The surface our binder covers is built from a helical stretch, several strands and the loops around them, with aromatic and aliphatic side chains lying among charged ones. It belongs to the NusG-like N-terminal domain-containing protein of Phenylobacterium deserti, and the sequence we use may be just one domain of that protein.

Here is the target: MPRPTRRKPATSTTPSLGTSSRPDWGLSMSESAWYAVRTATRRERKALQSLNEFGFTAFLPCETRWTHDRNGKDVAYSPLFPGYLFVLIRPSEIHDVLEIDGVHDFVRCIDGSGEAAPMPIPAKAILTIQAEERAGAYDRTKSKRRVYRPRKGDRVMVEAGTWLGFIGKVLATPRGERAHVMLEGPFGRGVTLNSDQLRAA

And here is our starting design, a helical minibinder of 87 residues: MSEEEEKILEEIVRMIFLFLIFMLIRAIERNNPEMQKLIFRFFMKMEGSSPEEIVEIFMELYEKMKERGDPEFVKMYEKFFEALKKR

A model of the two together, with the target as the first chain:
């Protein structure tokens, strides 16, 4: 079971539970900001649900694509940033979020203070992603049926997702709409991508 | 500025924000705190800026990455520029 519910996170007196870290980035303890939260891969929706149940505003951006099932096509939702989601909180609420099931840590960065602290994400960036998701920009089910079908050995360009703009070579095409791609250049690693993210290079 | 030009600029800005978040997460995965700090500082400069200013700040960040000599992140930018040109 998750930790006991924090009934009034936004209205209670500041707990000051030994975090004592001053807000980095110039934010006051009472100003809300978006923060990135690390979760286990494939546990993002659980963390999202837990955060929402505890009264926190959270956002898990997803892409949608067709997938196969026993009845033909179905729709699959995949996190745009696997292992991450975003929460809108005040810095005074950081400790409370860390107690929530599925939350591993905040994304932290060192600011001019010299201390590593949860890194606020500019609100405009989050609002942009939210607007793009609502507009269907990450909805691969609206793509034309004339979709490039990668073959082993193909040189491809990534047209969407985390690896946008990268060139790679197809190593394998597992069943379905996926390809295992070795990215070229200094990022040279194997990644699994959906074929609808790819174009022949 | 025409309506078409304004829409193109807005699309570029949206692509910039998405790209910067990908770069930030990449820097986190690489345990590269200097790059995380640099990307975040430039993100904060974009808060409240016009679309034209955002593009200028984005290009300034590119120049800073070239000065620091991290080829991985410079290459990400160059591929992003190639992707923009295909539009």
């Amino acid at each position: 079971m998750p930790r006991p519910t924090r009934r009034k996170p936004a209205t209670s007196t500041t707990p000051s539970l030994g975090t004592s870290s001053r807000p980095d980035w110039g934010l006051s303890m009472s100003e809300s900001a978006w923060y990135a939260v690390r979760t286990a891969t494939r546990r993002e929706r659980k963390a999202l649900q837990s955060l929402n149940e505890f009264g926190f505003t959270a956002f898990l951006p997803c892409e949608t694509r067709w997938t196969h099932d026993r009845n033909g096509k179905d729709v699959a939702y995949s996190p745009l940033f696997p292992g991450y989601l975003f929460v809108l909180i005040r810095p005074s609420e950081i400790h409370d979020v860390l107690e929530i099931d599925g939350v591993h840590d905040f994304v932290r960065c060192i600011d001019g203070s010299g201390e590593a602290a949860p890194m606020p994400i500019p609100a405009k960036a989050i609002l942009t992603i939210q607007a793009e998701e609502r507009a269907g920009a990450y909805d691969r089910t609206k793509s034309k049926r004339r979709v490039y079908r990668p073959r082993k050995g193909d040189r491809v360009m990534v047209e969407a997702g985390t690896w946008l703009g990268f060139i790679g070579k197809v190593l394998a095409t597992p069943r379905g709409e996926r390809a295992h791609v070795m990215l070229e250049g200094p990022f040279g690693r194997g990644v699994t991508l959906n074929s609808d993210q790819l174009r022949a290079a | 500025m025409s309506e078409e030009e304004e829409k193109i600029l807005e699309e570029i800005v949206r692509m910039i924000f998405l790209f910067l978040i990908f770069m930030l997460i990449r820097a986190i995965e690489r345990n590269n705190p200097e790059m995380q700090k640099l990307i975040f500082r430039f993100f904060m400069k974009m808060e409240g800026s016009s679309p034209e200013e955002i593009v200028e700040i984005f290009m300034e960040l590119y120049e800073k990455m070239k000065e620091r000599g991290d080829p991985e992140f410079v290459k990400m930018y160059e591929k992003f520029f190639e992707a923009l040109k295909k539009r």

Every structure and effect we discuss is computed from a model of the interface, not measured. At the outset, the model cannot place the binder on the target with confidence. Each step mutates the working design, meaning the best one so far, and is compared with it.

## Step 1: E47Y

We begin in the binder's second helix with E47Y, which is predicted to destabilize the complex. An acidic side chain gives way to an aromatic one, but neither version docks reliably, so we have no contacts to explain the difference. We keep the starting design.

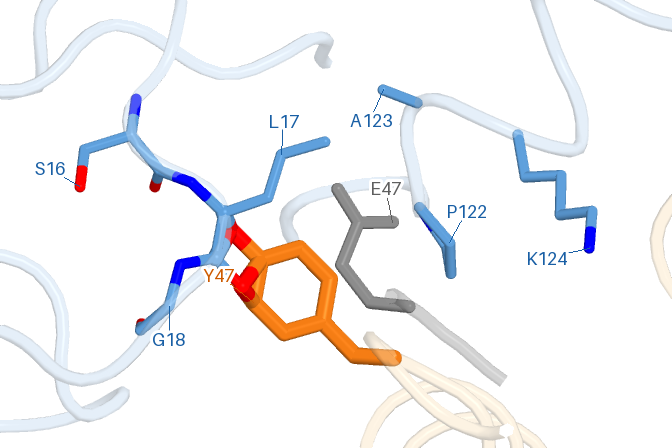
E47Y near target P122, A123 and K124, with the old side chain in gray, the new one in orange and the target's residues in blue. In every panel, a dashed line is a polar contact in that particular model; the text counts only contacts that most of the models share.

## Step 2: G48D

One position along, G48D is predicted to stabilize the complex greatly. The binder now settles into a definite position, with the aspartate just grazing target K124. So faint a contact hardly explains so large a gain. A negative charge near the lysine may help, or replacing flexible glycine may steady the end of the helix. This becomes the working design.

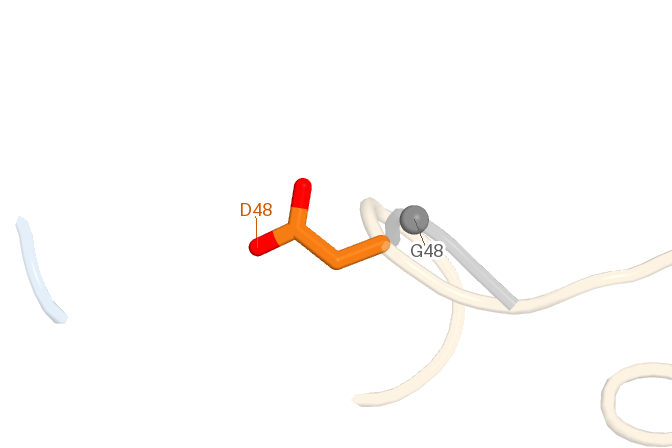
A close-up of G48D, with no target residue near enough to be drawn.

## Step 3: F17H

In the first helix, F17H is predicted to destabilize the complex severely. The phenylalanine rests against target K124, A125 and T128; with histidine, the binder's placement becomes uncertain. Perhaps a polar imidazole ring sits poorly on that helical surface, though we cannot see how it would fit. F17 stays.

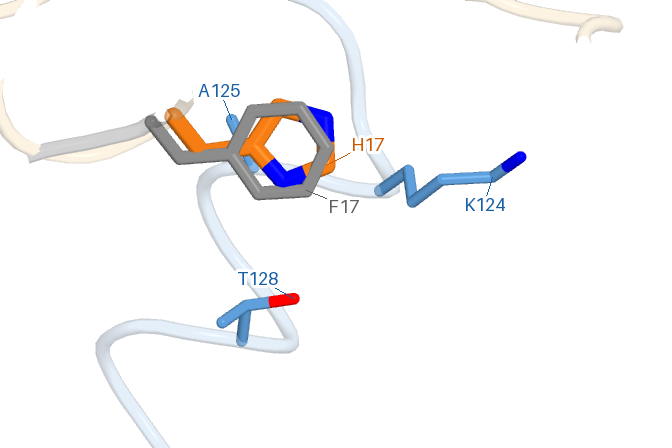
F17H laid onto the earlier design's pose, beside target K124, A125 and T128.

## Step 4: L18Q

Next door, L18Q brings a large predicted destabilization. The leucine lies against target F81, and with glutamine there is no longer a trustworthy docking. The likely reason is that an amide, which needs hydrogen-bond partners, makes a poor substitute for hydrocarbon against an aromatic ring. We keep the leucine.

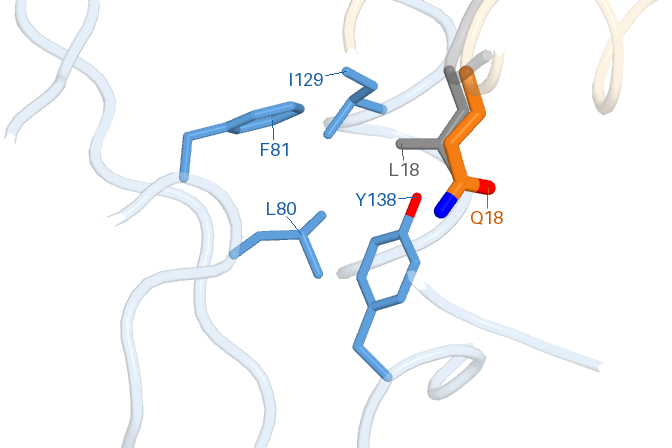
L18Q among target L80, F81, I129 and Y138.

## Step 5: A83H

Over in the fourth helix, A83H is predicted to destabilize the complex. Alanine fits against target L164, whereas histidine only brushes target E159. Binder P71 also loses target F187, and binder K79 loses target F166. The larger side chain may be nudging this helix away from the surface. The working design is unchanged.

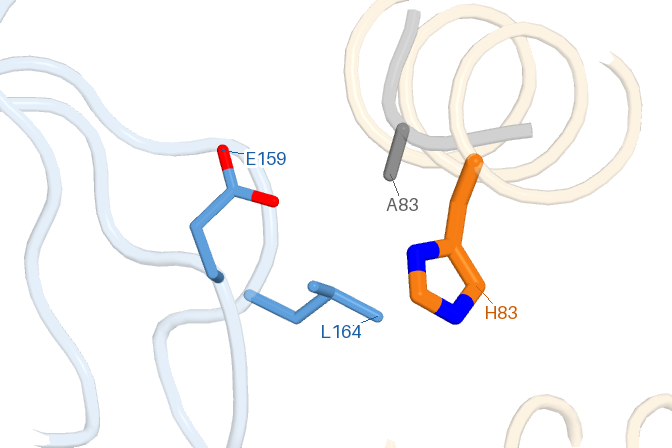
A83H with target E159 and L164.

## Step 6: R41F, D48Q and K86I

Together, R41F, D48Q and K86I are predicted to destabilize the complex sharply. Beforehand, R41 has no lasting target contact, D48 grazes target K124, and K86 lies against target M157, near the like charge of target R199. Afterward, the binder cannot be placed reliably. It is tempting to blame the loss of D48, but the mutations come together and we cannot single one out. All are dropped.

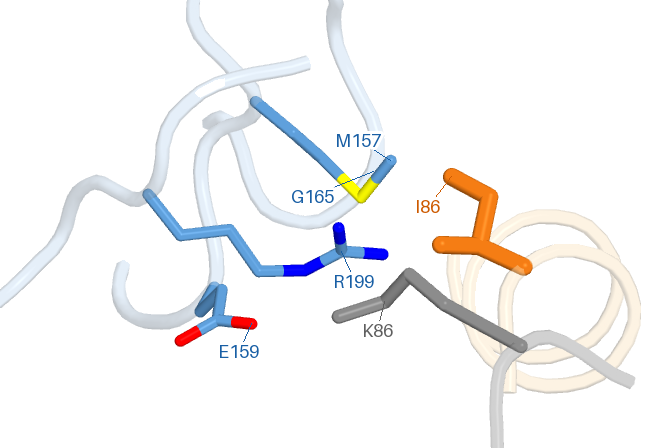
K86I near target M157, E159, G165 and R199.

## Step 7: E29L

With E29L, in the first helix, the complex is predicted to be strongly destabilized. The glutamate makes only glancing contact with target Y84, yet leucine leaves the whole docking in doubt. That contact alone does not explain it; the position may need a polar or charged group. E29 remains.

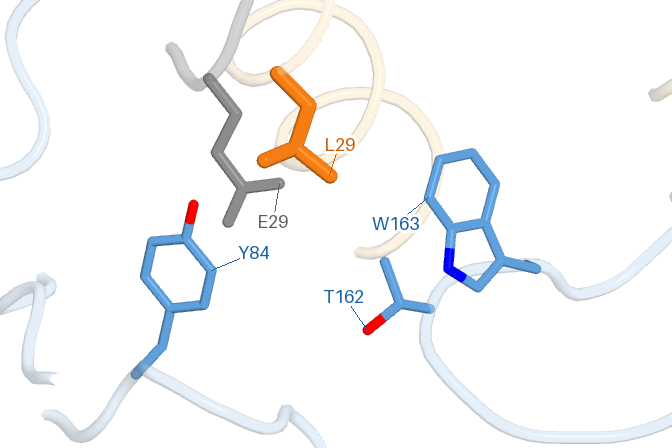
E29L beside target Y84, T162 and W163.

## Step 8: F40Y

F40Y, in the second helix, is predicted to stabilize the complex by a wide margin. Phenylalanine nestles against target W25, M119 and P120. Tyrosine keeps all of these and adds a hydrogen bond to the backbone of P120, so its hydroxyl plausibly anchors a ring that already fits.

Elsewhere, binder R26 and Q36 gain hydrogen bonds to the backbones of target T162 and R108, respectively, and binder R30 meets target F187. Notice that binder P71, K79 and A83 lose the same contacts as in step 5, so those cannot be essential. We carry Y40 forward.

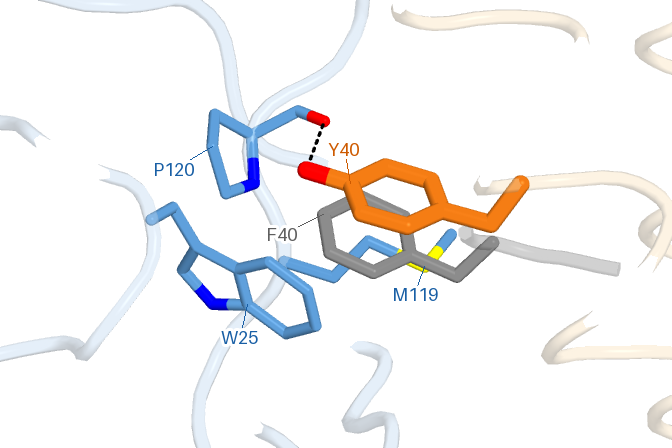
F40Y against target W25, M119 and P120.

## Step 9: L18D

Back in the first helix, L18D is predicted to destabilize the complex heavily. Aspartate gives up leucine's contact with target F81 and hydrogen-bonds to target Y138 instead. The binder shifts, and the contacts that its R26, R30 and Q36 have just gained disappear. Taken with glutamine, this suggests the site needs a nonpolar side chain, and a new hydrogen bond does not repay its loss. L18 stays.

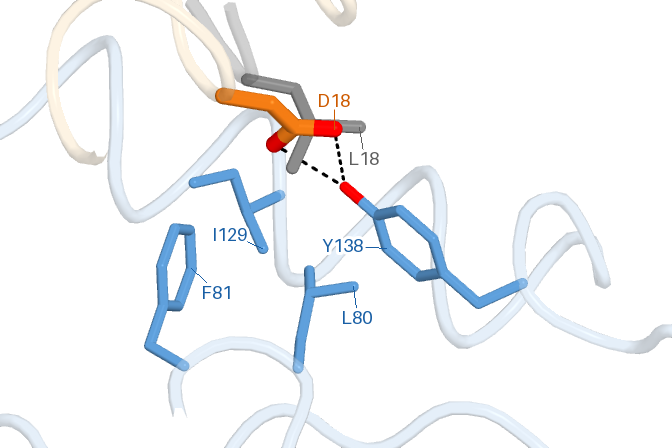
L18D among target L80, F81, I129 and Y138.

## Step 10: F19Y

For the neighboring mutation, F19Y, the prediction is a destabilized complex. Tyrosine makes fuller contact with target L164, which phenylalanine only skims, but binder Y40 comes away from target W25. That distant loss may outweigh the local gain. And unlike at position 40, the added hydroxyl finds no hydrogen-bond partner on the target. We keep F19.

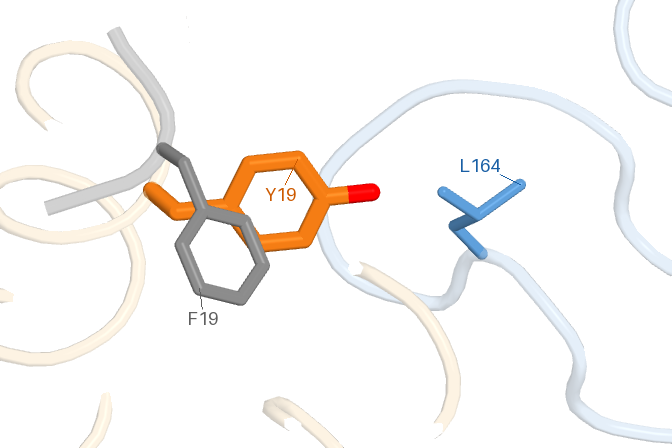
F19Y next to target L164.

## Step 11: I28Y, P33N and Y40W

The combination of I28Y, P33N and Y40W is predicted to stabilize the complex. Tyrosine at 28 keeps isoleucine's contact with target V107, reaches target Y84 and hydrogen-bonds to target R38. At 33, where proline has no steady contact, asparagine lies against target I110 and hydrogen-bonds to its backbone. Tryptophan at 40 preserves the tyrosine's contacts, including the bond to the target's P120 backbone, presumably through its ring NH.

Around them, binder I21, E29 and K79 gain contacts with target I121, Y84 and F166, respectively, while binder L24, R26 and R30 lose theirs with target M119, T162 and F187. The new hydrogen bonds are a plausible source of the gain, but no single mutation can take the credit. All three enter the working design.

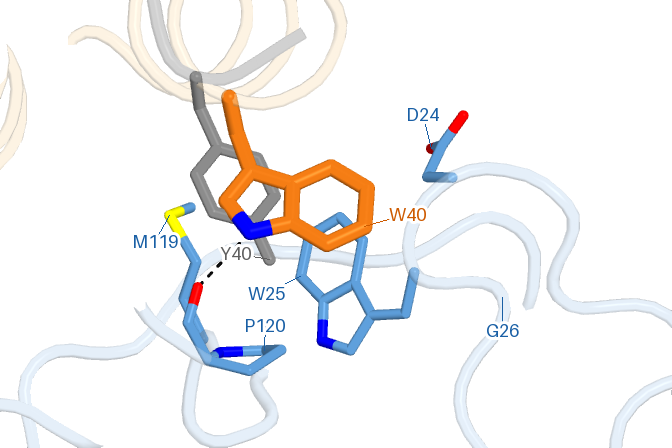
Y40W with target D24, W25, G26, M119 and P120.

## Step 12: F17S

F17S is predicted to leave the stability of the complex about the same. Serine still touches target A125 and T128 but not K124. Binder E47 loses its close fit with target A123, and binder S49 its backbone hydrogen bond to K124, while binder L24 regains target M119.

So neither a ring nor a nonpolar side chain seems strictly required here. Histidine's trouble may be its combination of bulk and polarity, or the earlier design may have been less forgiving. With nothing gained, F17 stays.

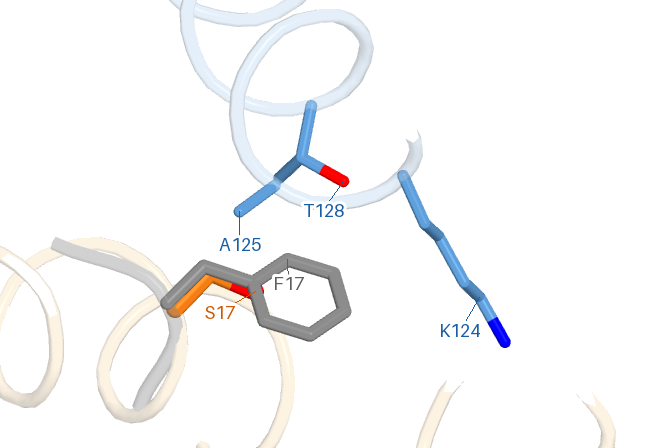
F17S beside target K124, A125 and T128.

## Step 13: F22V, R41H and E72W

Combining F22V, R41H and E72W makes little difference to the predicted stability. Valine holds on to target F81 but lacks phenylalanine's reach to target G161 and T162. Position 41 has no steady contact either way, and tryptophan at 72 loses glutamate's contact with target F187. Binder R30 also moves away from the like charge of target R189, which might offset the losses. We adopt none of these.

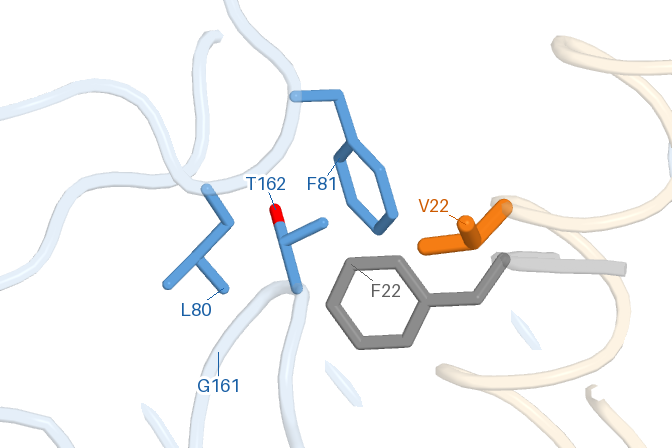
F22V near target L80, F81, G161 and T162.

## Step 14: F22G, R26K and F43L

With F22G, R26K and F43L, the complex is predicted to be about as stable as before. Glycine keeps only a trace of contact with target F81. Lysine at 26 leaves target W163 and the repulsive neighborhood of target R189, and merely brushes target F187. Leucine at 43 retains target P122 but loses target A125.

Other contacts rearrange: binder W40 no longer lies against target P120, while binder L24 and N33 pick up target M119 and C109, and binder R30 again leaves R189. The ring at 22 looks dispensable, although the accompanying mutations could mask a cost. The working design stands.

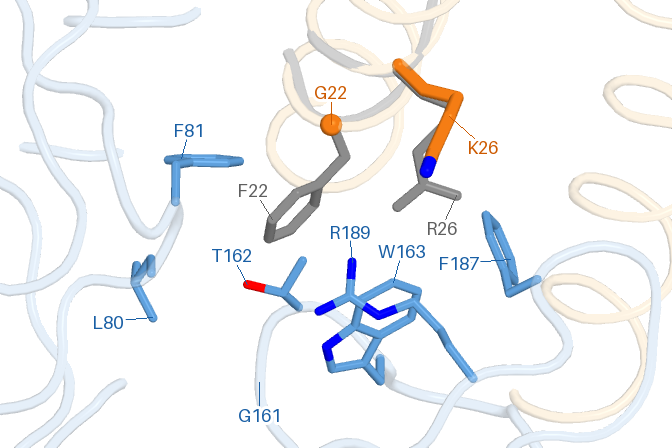
F22G and R26K with target L80, F81, G161, T162, W163, F187 and R189.

## Step 15: I21L

The first-helix mutation I21L has essentially no predicted effect on stability. Isoleucine sits among target F81, F86 and I121; leucine keeps them and adds target I129. Binder L18 also reaches target Y138, while binder K86 approaches the like charge of target R199. This hydrophobic pocket apparently accepts either shape, and we keep I21.

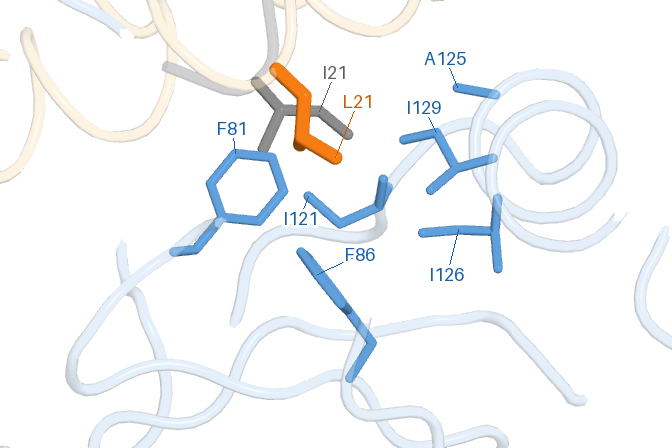
I21L among target F81, F86, I121, A125, I126 and I129.

## What this target wants

The best design overall comes from step 11 and differs from the start by I28Y, P33N, F40W and G48D. Its complex is predicted to be far more stable, and its interface is now modelled with confidence.

Here is its sequence: MSEEEEKILEEIVRMIFLFLIFMLIRAYERNNNEMQKLIWRFFMKMEDSSPEEIVEIFMELYEKMKERGDPEFVKMYEKFFEALKKR

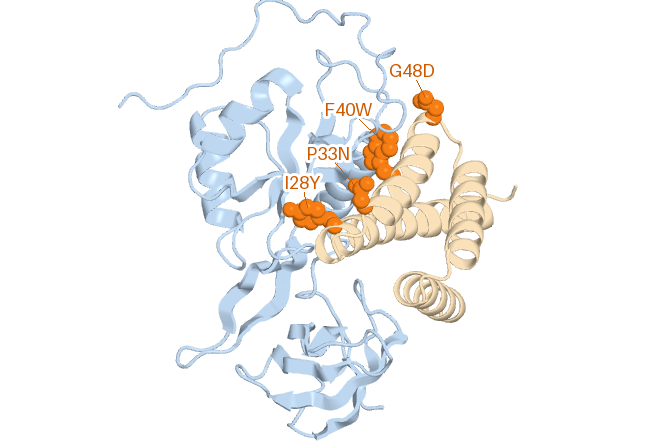
The whole final complex, with the target in pale blue, the binder in pale orange and the side chains that differ from the start as orange spheres.

The predictions favor a first helix that covers target F81 and its neighbors with nonpolar side chains: leucine at binder position 18, and isoleucine or leucine at 21. Binder positions 17 and 22 also touch the target but appear to tolerate smaller residues. Toward the edges, polar partners appear: binder R14 forms a salt bridge with target E132, and binder Y28 and E29 hydrogen-bond to target R38 and Y84.

In the second helix, the predictions favor an aromatic hydrogen-bond donor at 40, tyrosine or tryptophan, lying against target W25 and M119 and bonding to the P120 backbone. Binder N33, Q36 and E47 also hydrogen-bond to the target's backbone, and aspartate is much preferred to glycine at 48.

They argue against glutamine or aspartate at binder position 18, histidine at 17 or 83, tyrosine at 19, leucine at 29 and, with less structural support, tyrosine at 47. Above all, they favor keeping the nonpolar cover over target F81 intact, and adding hydrogen bonds where the existing fit survives them.